A minibinder against a Paenibacillus Sm domain-containing protein

The starting design was a helical minibinder of 72 residues, modelled with its third helix and C-terminal tail lying against an Sm domain-containing protein from Paenibacillus.

The binder began as: SRAGNVFKYILQFFKELRKQGIDIEDKDEAVKELKKYLKENGVKTTLSDETLKEHIPLAKEALKKGNYYTFN

The target sequence was: MLDQQQSTQPTFDQNMFLNTLRKKRTKCTVITVNGVQIKGTIGAFDKYVIVLQDSFGKQHTLYKSALSTIIPEFPVDLHPSSASQ

A model of the two together, with the target as the first chain:
Amino acid sequence: MLDQQQSTQPTFDQNMFLNTLRKKRTKCTVITVNGVQIKGTIGAFDKYVIVLQDSFGKQHTLYKSALSTIIPEFPVDLHPSSASQ
Amino acid sequence: SRAGNVFKYILQFFKELRKQGIDIEDKDEAVKELKKYLKENGVKTTLSDETLKEHIPLAKEALKKGNYYTFN
Repeated sequence: MLDQQQSTQPTFDQNMFLNTLRKKRTKCTVITVNGVQIKGTIGAFDKYVIVLQDSFGKQHTLYKSALSTIIPEFPVDLHPSSASQ
Repeated sequence: SRAGNVFKYILQFFKELRKQGIDIEDKDEAVKELKKYLKENGVKTTLSDETLKEHIPLAKEALKKGNYYTFN
């Protein structure tokens, strides 16, 4: 039954997804197009870049064009009402 | 681009297998079938077999949770 929700959910707004991760400080794995995996939390983002802070305290400024996928460590609340600013 | 976003196709490959009820448990076999899929879809990659092998459990887990965002 729940498989249908995953297949029928609307495409997420990128800004809503990134802002939720930033506000909740959710640990995520960021995978770059050249295969690098970086684990950390989103500290900031804008139209072109995402700033990821890793567990060693190092900040990675990553162009969105160099990213493949962001995988949060835990399920994220996907309700539209979570679009607080 | 196909050449740049290999993980997107890794997700697509395992998503298609999951639809068919197929789970390749052996990582070496999974890498072999994945590389065949990438070649058939014209996806070129410089990623090593070890990197592909490291990506497989991440892709499977992301599909299981359904909680990920893929850039174009």

In the binder's tail, Tyr69 and Phe71 paired backbone to backbone with target Ile70 and Ser68, while Tyr68 lay on target Thr69 and Ile71. Phe7, from the first helix, shared that patch, and His55, from the third, hydrogen-bonded to target Gln37. These structures, and every effect on binding that follows, were computed rather than measured. Each step changed the best binder so far, which I will call the template.

The first step combined Tyr68Arg, Thr70Asp and Phe71Met, and gave a much poorer predicted binder. It could not be placed reliably on the target. Two aromatic rings had left the interface, including that of Phe71, which had rested against target Lys64, Leu67, Ser68 and Ile70. Their loss probably mattered, although no single change could be blamed.

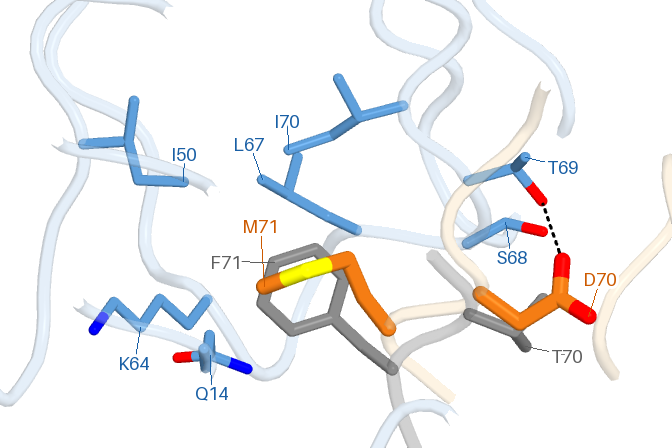
Phe71Met and Thr70Asp near target Lys64, Leu67 and Ser68, with old side chains in gray, new ones in orange and target residues in blue. Dashes in these pictures mark polar contacts in a single prediction; the text follows the consensus of the predictions, so the two can differ.

Leu11Ile, His55Asn and Leu63Ile came next, and were predicted to impair binding. Positions 11 and 63 had little or no contact either way. The shorter Asn55 bonded to the backbone of target Gly35 but gave up histidine's packing and its bond to target Gln37. That was the likely cost, even though the backbone of binder Glu54 picked up a bond to the same glutamine.

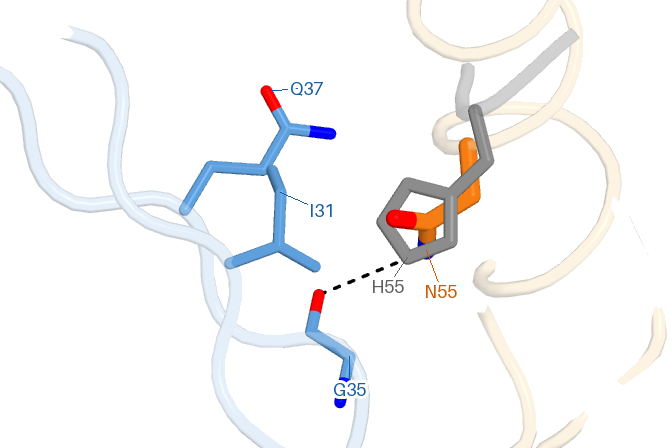
His55Asn beside target Ile31, Gly35 and Gln37.

Together, Lys8Glu, Leu47Lys and Glu54Leu were predicted to be very harmful. No dependable bound arrangement emerged. Of the original residues, only Leu47, in a loop against target Asn34, had made substantial contact. A charge may have been unwelcome there, but the changes in the first and third helices could also have contributed.

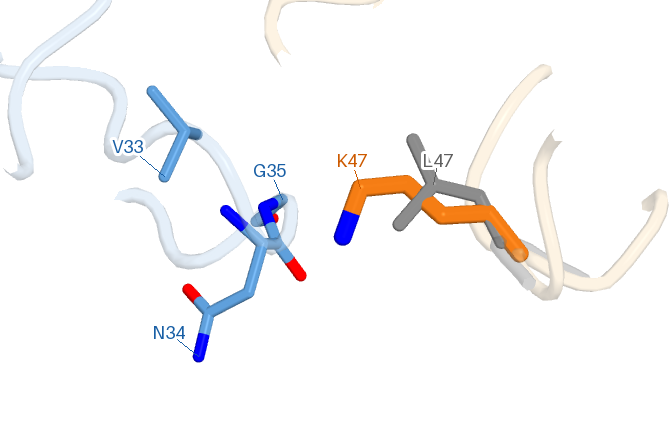
Lys47 of Leu47Lys, laid onto the template's pose, near target Val33, Asn34 and Gly35.

The fourth step, Gly4Ile, Asn5His and His55Tyr, was predicted to impair binding severely. In the N-terminal loop, Ile4 only grazed the target, and His5 touched target Val33 and Ser68 without asparagine's hydrogen bond to that serine. Tyr55 kept histidine's packing but bonded to the backbone of target Gly35 instead of to Gln37. Packing apparently could not make up for the original polar pairings.

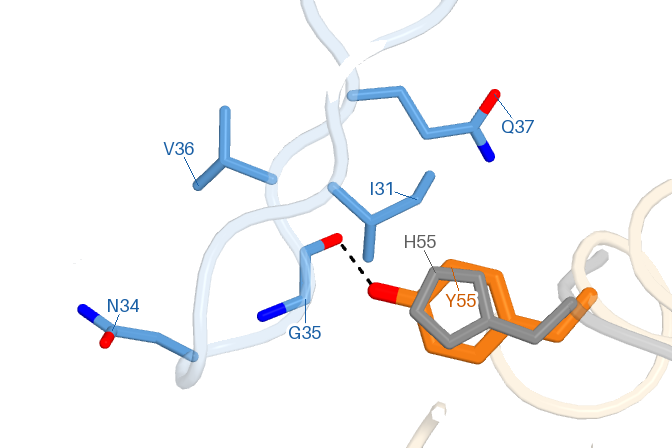
His55Tyr with target Ile31, Gly35 and Gln37.

With Lys64Glu, Tyr68Phe and Thr70Asp, the design was a far poorer predicted binder. Its placement was too uncertain to read contacts from. Binder Lys64 had made no lasting contact, and phenylalanine preserved the ring at 68. Thr70Asp had now appeared in two setbacks, suggesting that acid suited the tail badly, though the missing tyrosine hydroxyl remained a suspect too.

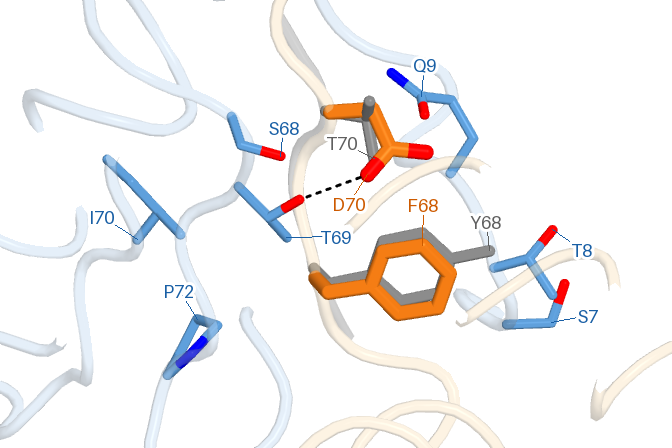
Tyr68Phe and Thr70Asp near target Ser68, Thr69 and Ile70.

Gly4Lys, Leu58Phe and Thr70Ile were predicted to do great harm, and yielded no trustworthy complex. Leu58, on the third helix, had leaned on target Gln37, and a rigid ring might have crowded that spot. The other two positions had made only glancing contact, but could not be ruled out.

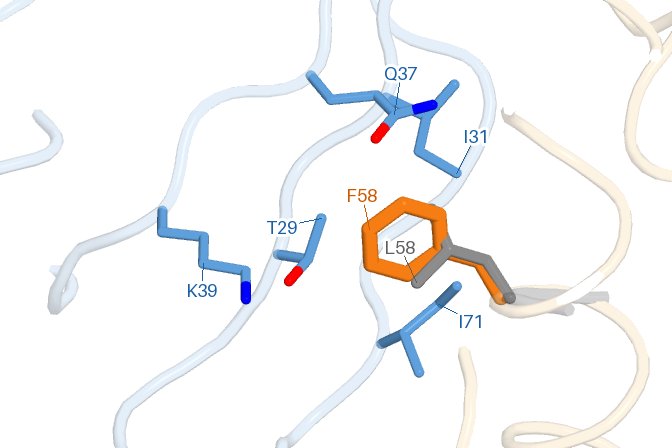
Leu58Phe among target Ile31, Gln37 and Ile71.

The seventh step, Lys65Asp, was predicted to be harmless but no help. At the end of the third helix, lysine's hydrogen bond to the backbone of target Glu73 gave way to aspartate's contact with target Pro75. The position evidently tolerated either charge, and the starting design remained the template.

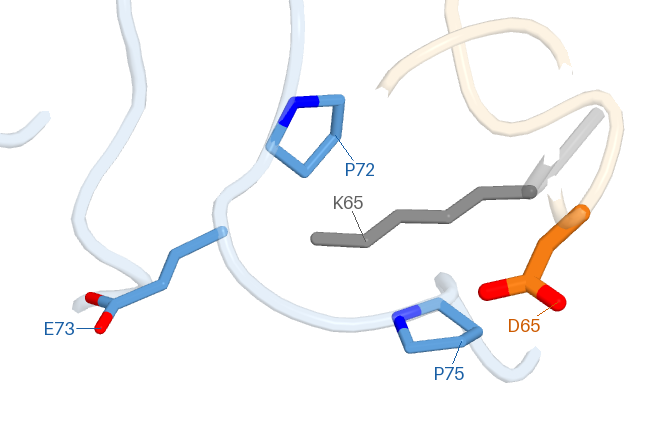
Lys65Asp beside target Pro72, Glu73 and Pro75.

Glu54Arg, on the same helix, was predicted to improve binding. Glutamate had only brushed target Gln37, whereas Arg54 hydrogen-bonded to it through its own backbone. The side chain's role was therefore probably indirect, perhaps a shift in local charge or in how the helix sat. This variant became the template.

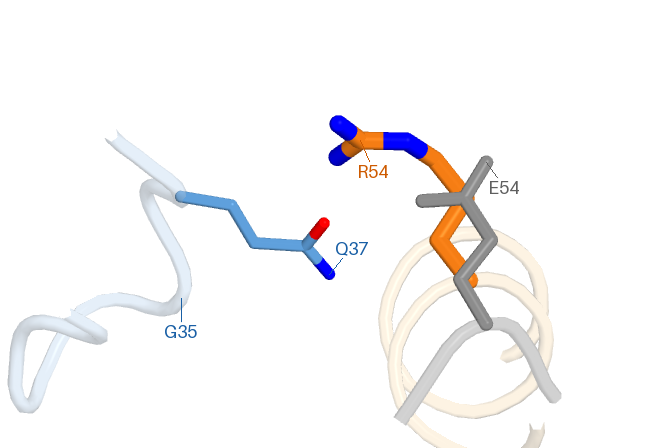
Glu54Arg with target Gly35 and Gln37.

Lys8Ile, Ala62Leu and Phe71Leu produced a much poorer predicted binder, with no reliable position on the target. Ala62, on the third helix, had fitted against target Ile71, where leucine may have been too large, while at binder position 71 leucine may have been too small to replace the ring. The step could not separate these possibilities.

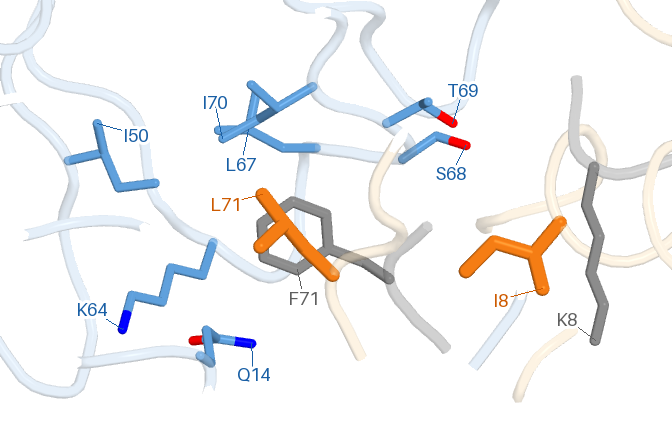
Phe71Leu and Lys8Ile near target Leu67, Ser68 and Ile70.

The tenth step brought Leu58Ala, Gly66Glu and Tyr68Met, and was predicted to impair binding greatly. The modelled complex was unreliable, leaving only the old contacts as a guide. Leu58 had covered target Ile31 and Gln37, and Tyr68 target Thr69 and Ile71, so packing was plausibly lost. Removing glycine may also have strained the turn into the tail.

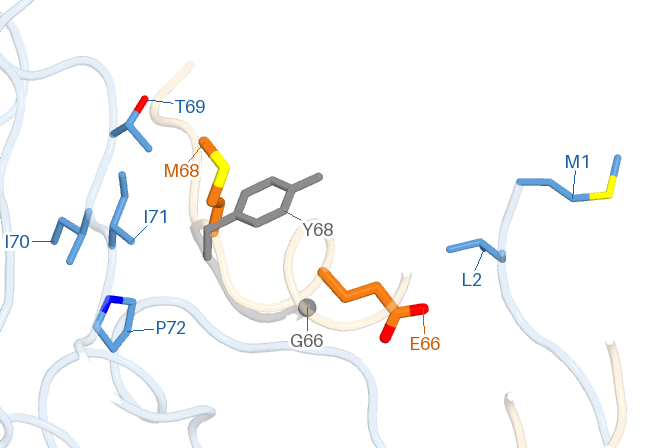
Tyr68Met and Gly66Glu near target Thr69, Ile71 and Pro72.

His55Leu, made alone, was predicted to be harmful. Leucine hardly reached target Gly35 and Gln37, and its nonpolar side chain could not replace histidine's hydrogen bond. Binder Asn67 also lost a bond to the backbone of target Val76. Asparagine, tyrosine and leucine at 55 had now all dropped the bond to target Gln37, pointing to that bond as histidine's likely advantage.

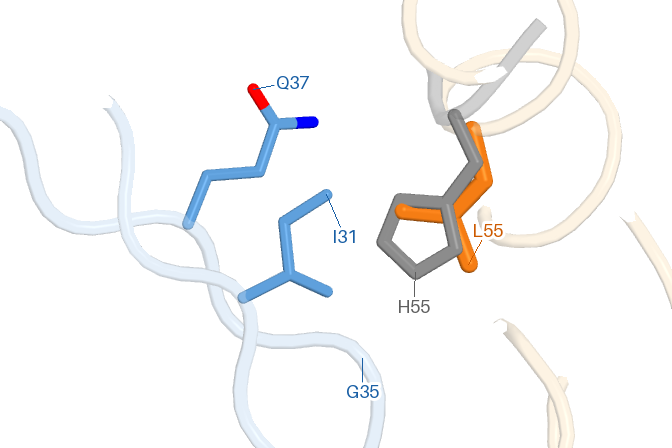
His55Leu beside target Ile31, Gly35 and Gln37.

Ala3Pro, Gly4Glu and Lys27Leu together gave a better predicted binder. Proline's nonpolar ring settled on target Val33, where alanine had made no lasting contact. Glu4 only skimmed that valine, Leu27 on the second helix stayed out of the interface, and binder Asn67 lost its bond to target Val76. Proline offered the most visible explanation, but was not tested alone. All three changes entered the template.

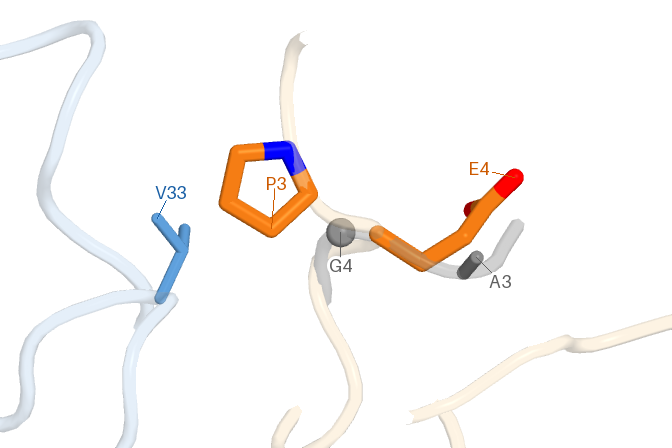
Gly4Glu and Ala3Pro next to target Val33.

His55Leu was then repeated on this template, and was predicted to impair binding. Once more the close packing and the bond to target Gln37 disappeared. Binder Thr51 also came away from target Gly35, and binder Asn67 from target Pro72, suggesting that histidine helped seat more than its own position.

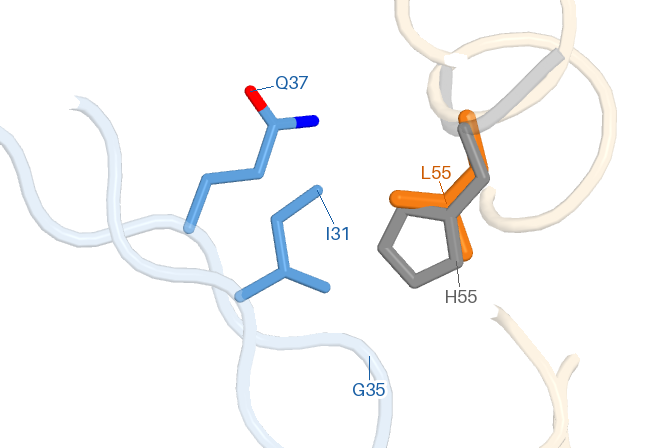
His55Leu on the updated template, with target Ile31, Gly35 and Gln37.

The fourteenth step, Arg2Asn, Pro3Ile and Tyr69Ser, was predicted to be very harmful. Yet position 2 stayed off the interface, Ile3 still touched target Val33, and Ser69 kept hydrogen bonds to target Gln14 and Ile70. Its packing shifted from target Gln14 and Phe17 to Phe12 and Phe17, and its tail neighbours even gained contacts. The contacts alone did not explain the result, though lost bulk at 69 or lost rigidity at 3 might.

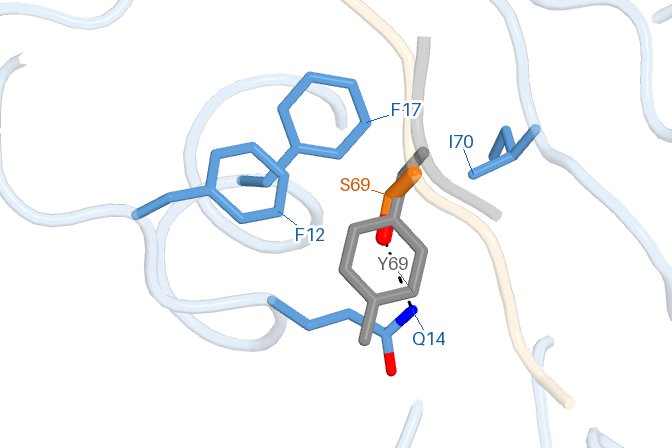
Tyr69Ser among target Phe12, Gln14, Phe17 and Ile70.

Asn5Leu, Tyr69Arg and Thr70Ser made a far poorer predicted binder, whose bound position was uncertain. Leucine had no polar group to replace Asn5's bond to target Ser68, and arginine put a charge where tyrosine had lain on the nonpolar ring of target Phe17. Either could have contributed.

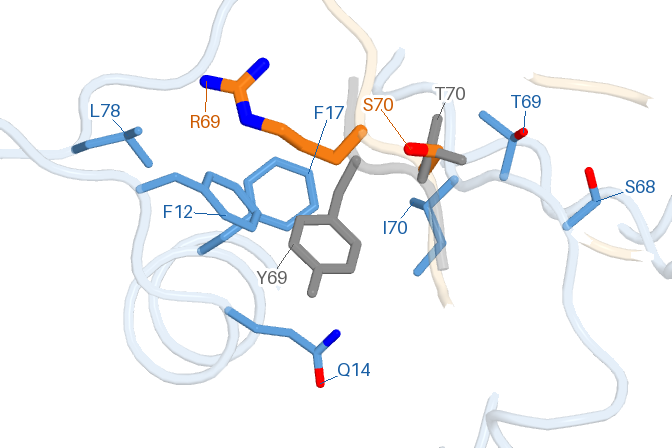
Tyr69Arg and Thr70Ser near target Gln14, Phe17 and Thr69.

Tyr69Leu by itself was predicted to leave binding about unchanged. Leucine lost the hydrogen bond to target Gln14 but kept the backbone pairing, packed against target Gln14 and Phe17, and also reached target Leu18. Binder Asn67 slipped off target Pro72. A sizeable hydrophobic side chain thus seemed sufficient at 69, although the template kept its tyrosine.

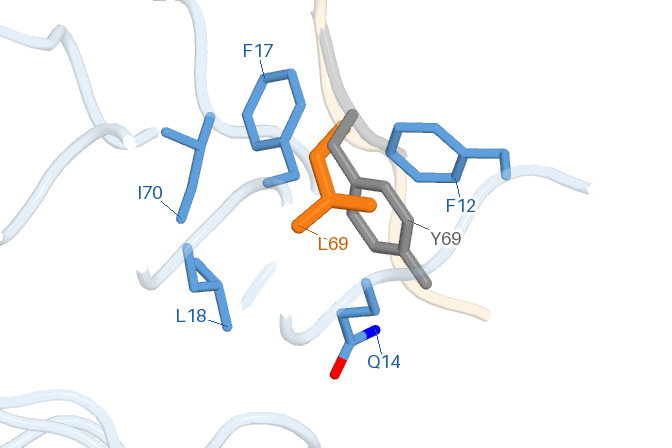
Tyr69Leu with target Gln14, Phe17 and Leu18.

Further along the tail, Phe71Arg was predicted to impair binding severely. Arginine kept the backbone pairing with target Ser68 and added a bond to the backbone of target Lys64, while binder Thr70 gained bonds too. However, the packing against target Ser68 and Ile70 was gone. Extra hydrogen bonds apparently could not replace a hydrophobic ring at this site.

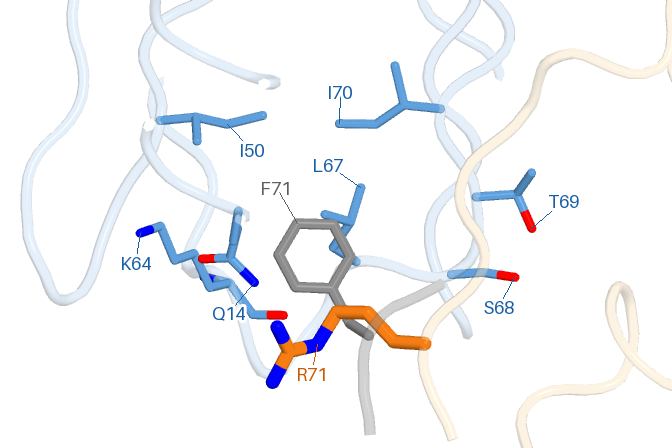
Phe71Arg among target Lys64, Leu67, Ser68 and Ile70.

The eighteenth step joined Ile10Met, Thr45Asn and Leu47Trp, and was predicted to be helpful. Leucine had touched only target Asn34, whereas tryptophan spread over target Val33, Asn34 and Gly35 and hydrogen-bonded to the valine's backbone. Binder His55 gained contact with target Ile31 and binder Thr70 a bond to target Thr69, while binder Thr51 left target Gly35. Met10 and Asn45 made no lasting contact, so the broad indole ring with its hydrogen-bond donor was the likeliest contributor, though it was never isolated. All three changes were kept.

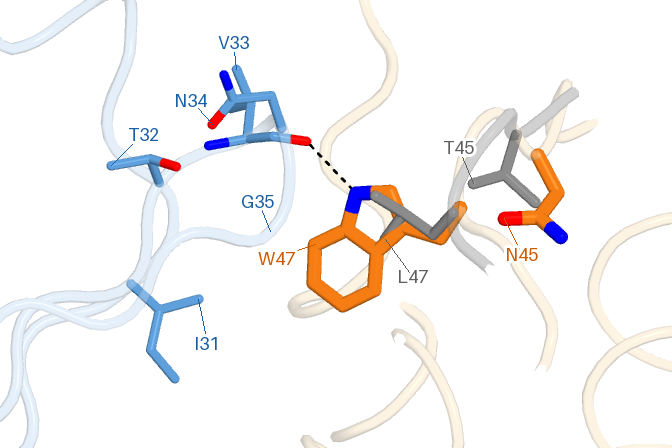
Leu47Trp and Thr45Asn beside target Val33, Asn34 and Gly35.

That design was the best overall, and a far better predicted binder than the start. It carried Ala3Pro, Gly4Glu, Ile10Met, Lys27Leu, Thr45Asn, Leu47Trp and Glu54Arg.

Its sequence was: SRPENVFKYMLQFFKELRKQGIDIEDLDEAVKELKKYLKENGVKNTWSDETLKRHIPLAKEALKKGNYYTFN

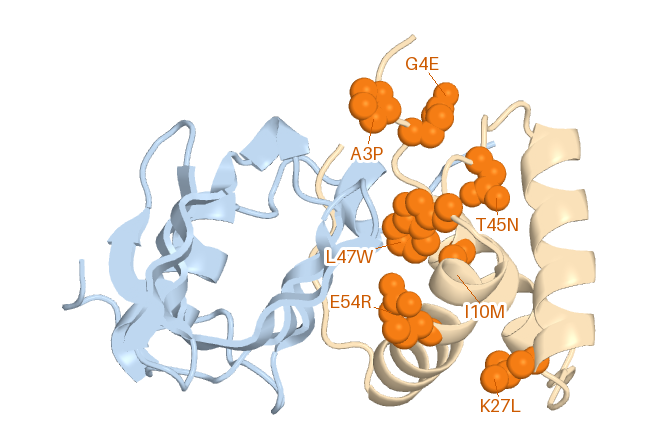
The whole final complex, with the target in pale blue, the binder in pale orange and side chains that differ from the start as orange spheres.

So what did this target want from a binder? The predictions favored a tail paired with the backbone of target Ser68 and Ile70, carrying phenylalanine at 71 and a large hydrophobic residue, tyrosine or leucine, at 69. On the third helix they favored histidine at 55, bonded to target Gln37, with arginine beside it at 54. Evidence from grouped changes also pointed to tryptophan at 47 and proline at 3, both against target Val33, and to keeping the polar Asn5, the nonpolar Leu58, the small Ala62 and the aromatic Tyr68. Binder Phe7 also sat in the interface, but was never varied.

The predictions argued most directly against arginine at binder position 71 and leucine at 55, and more tentatively against aspartate at 70 and serine or arginine at 69. Overall, they favored preserving the tail's hydrophobic packing and histidine's hydrogen bond while adding contact along the target's stretch from Val33 to Gln37.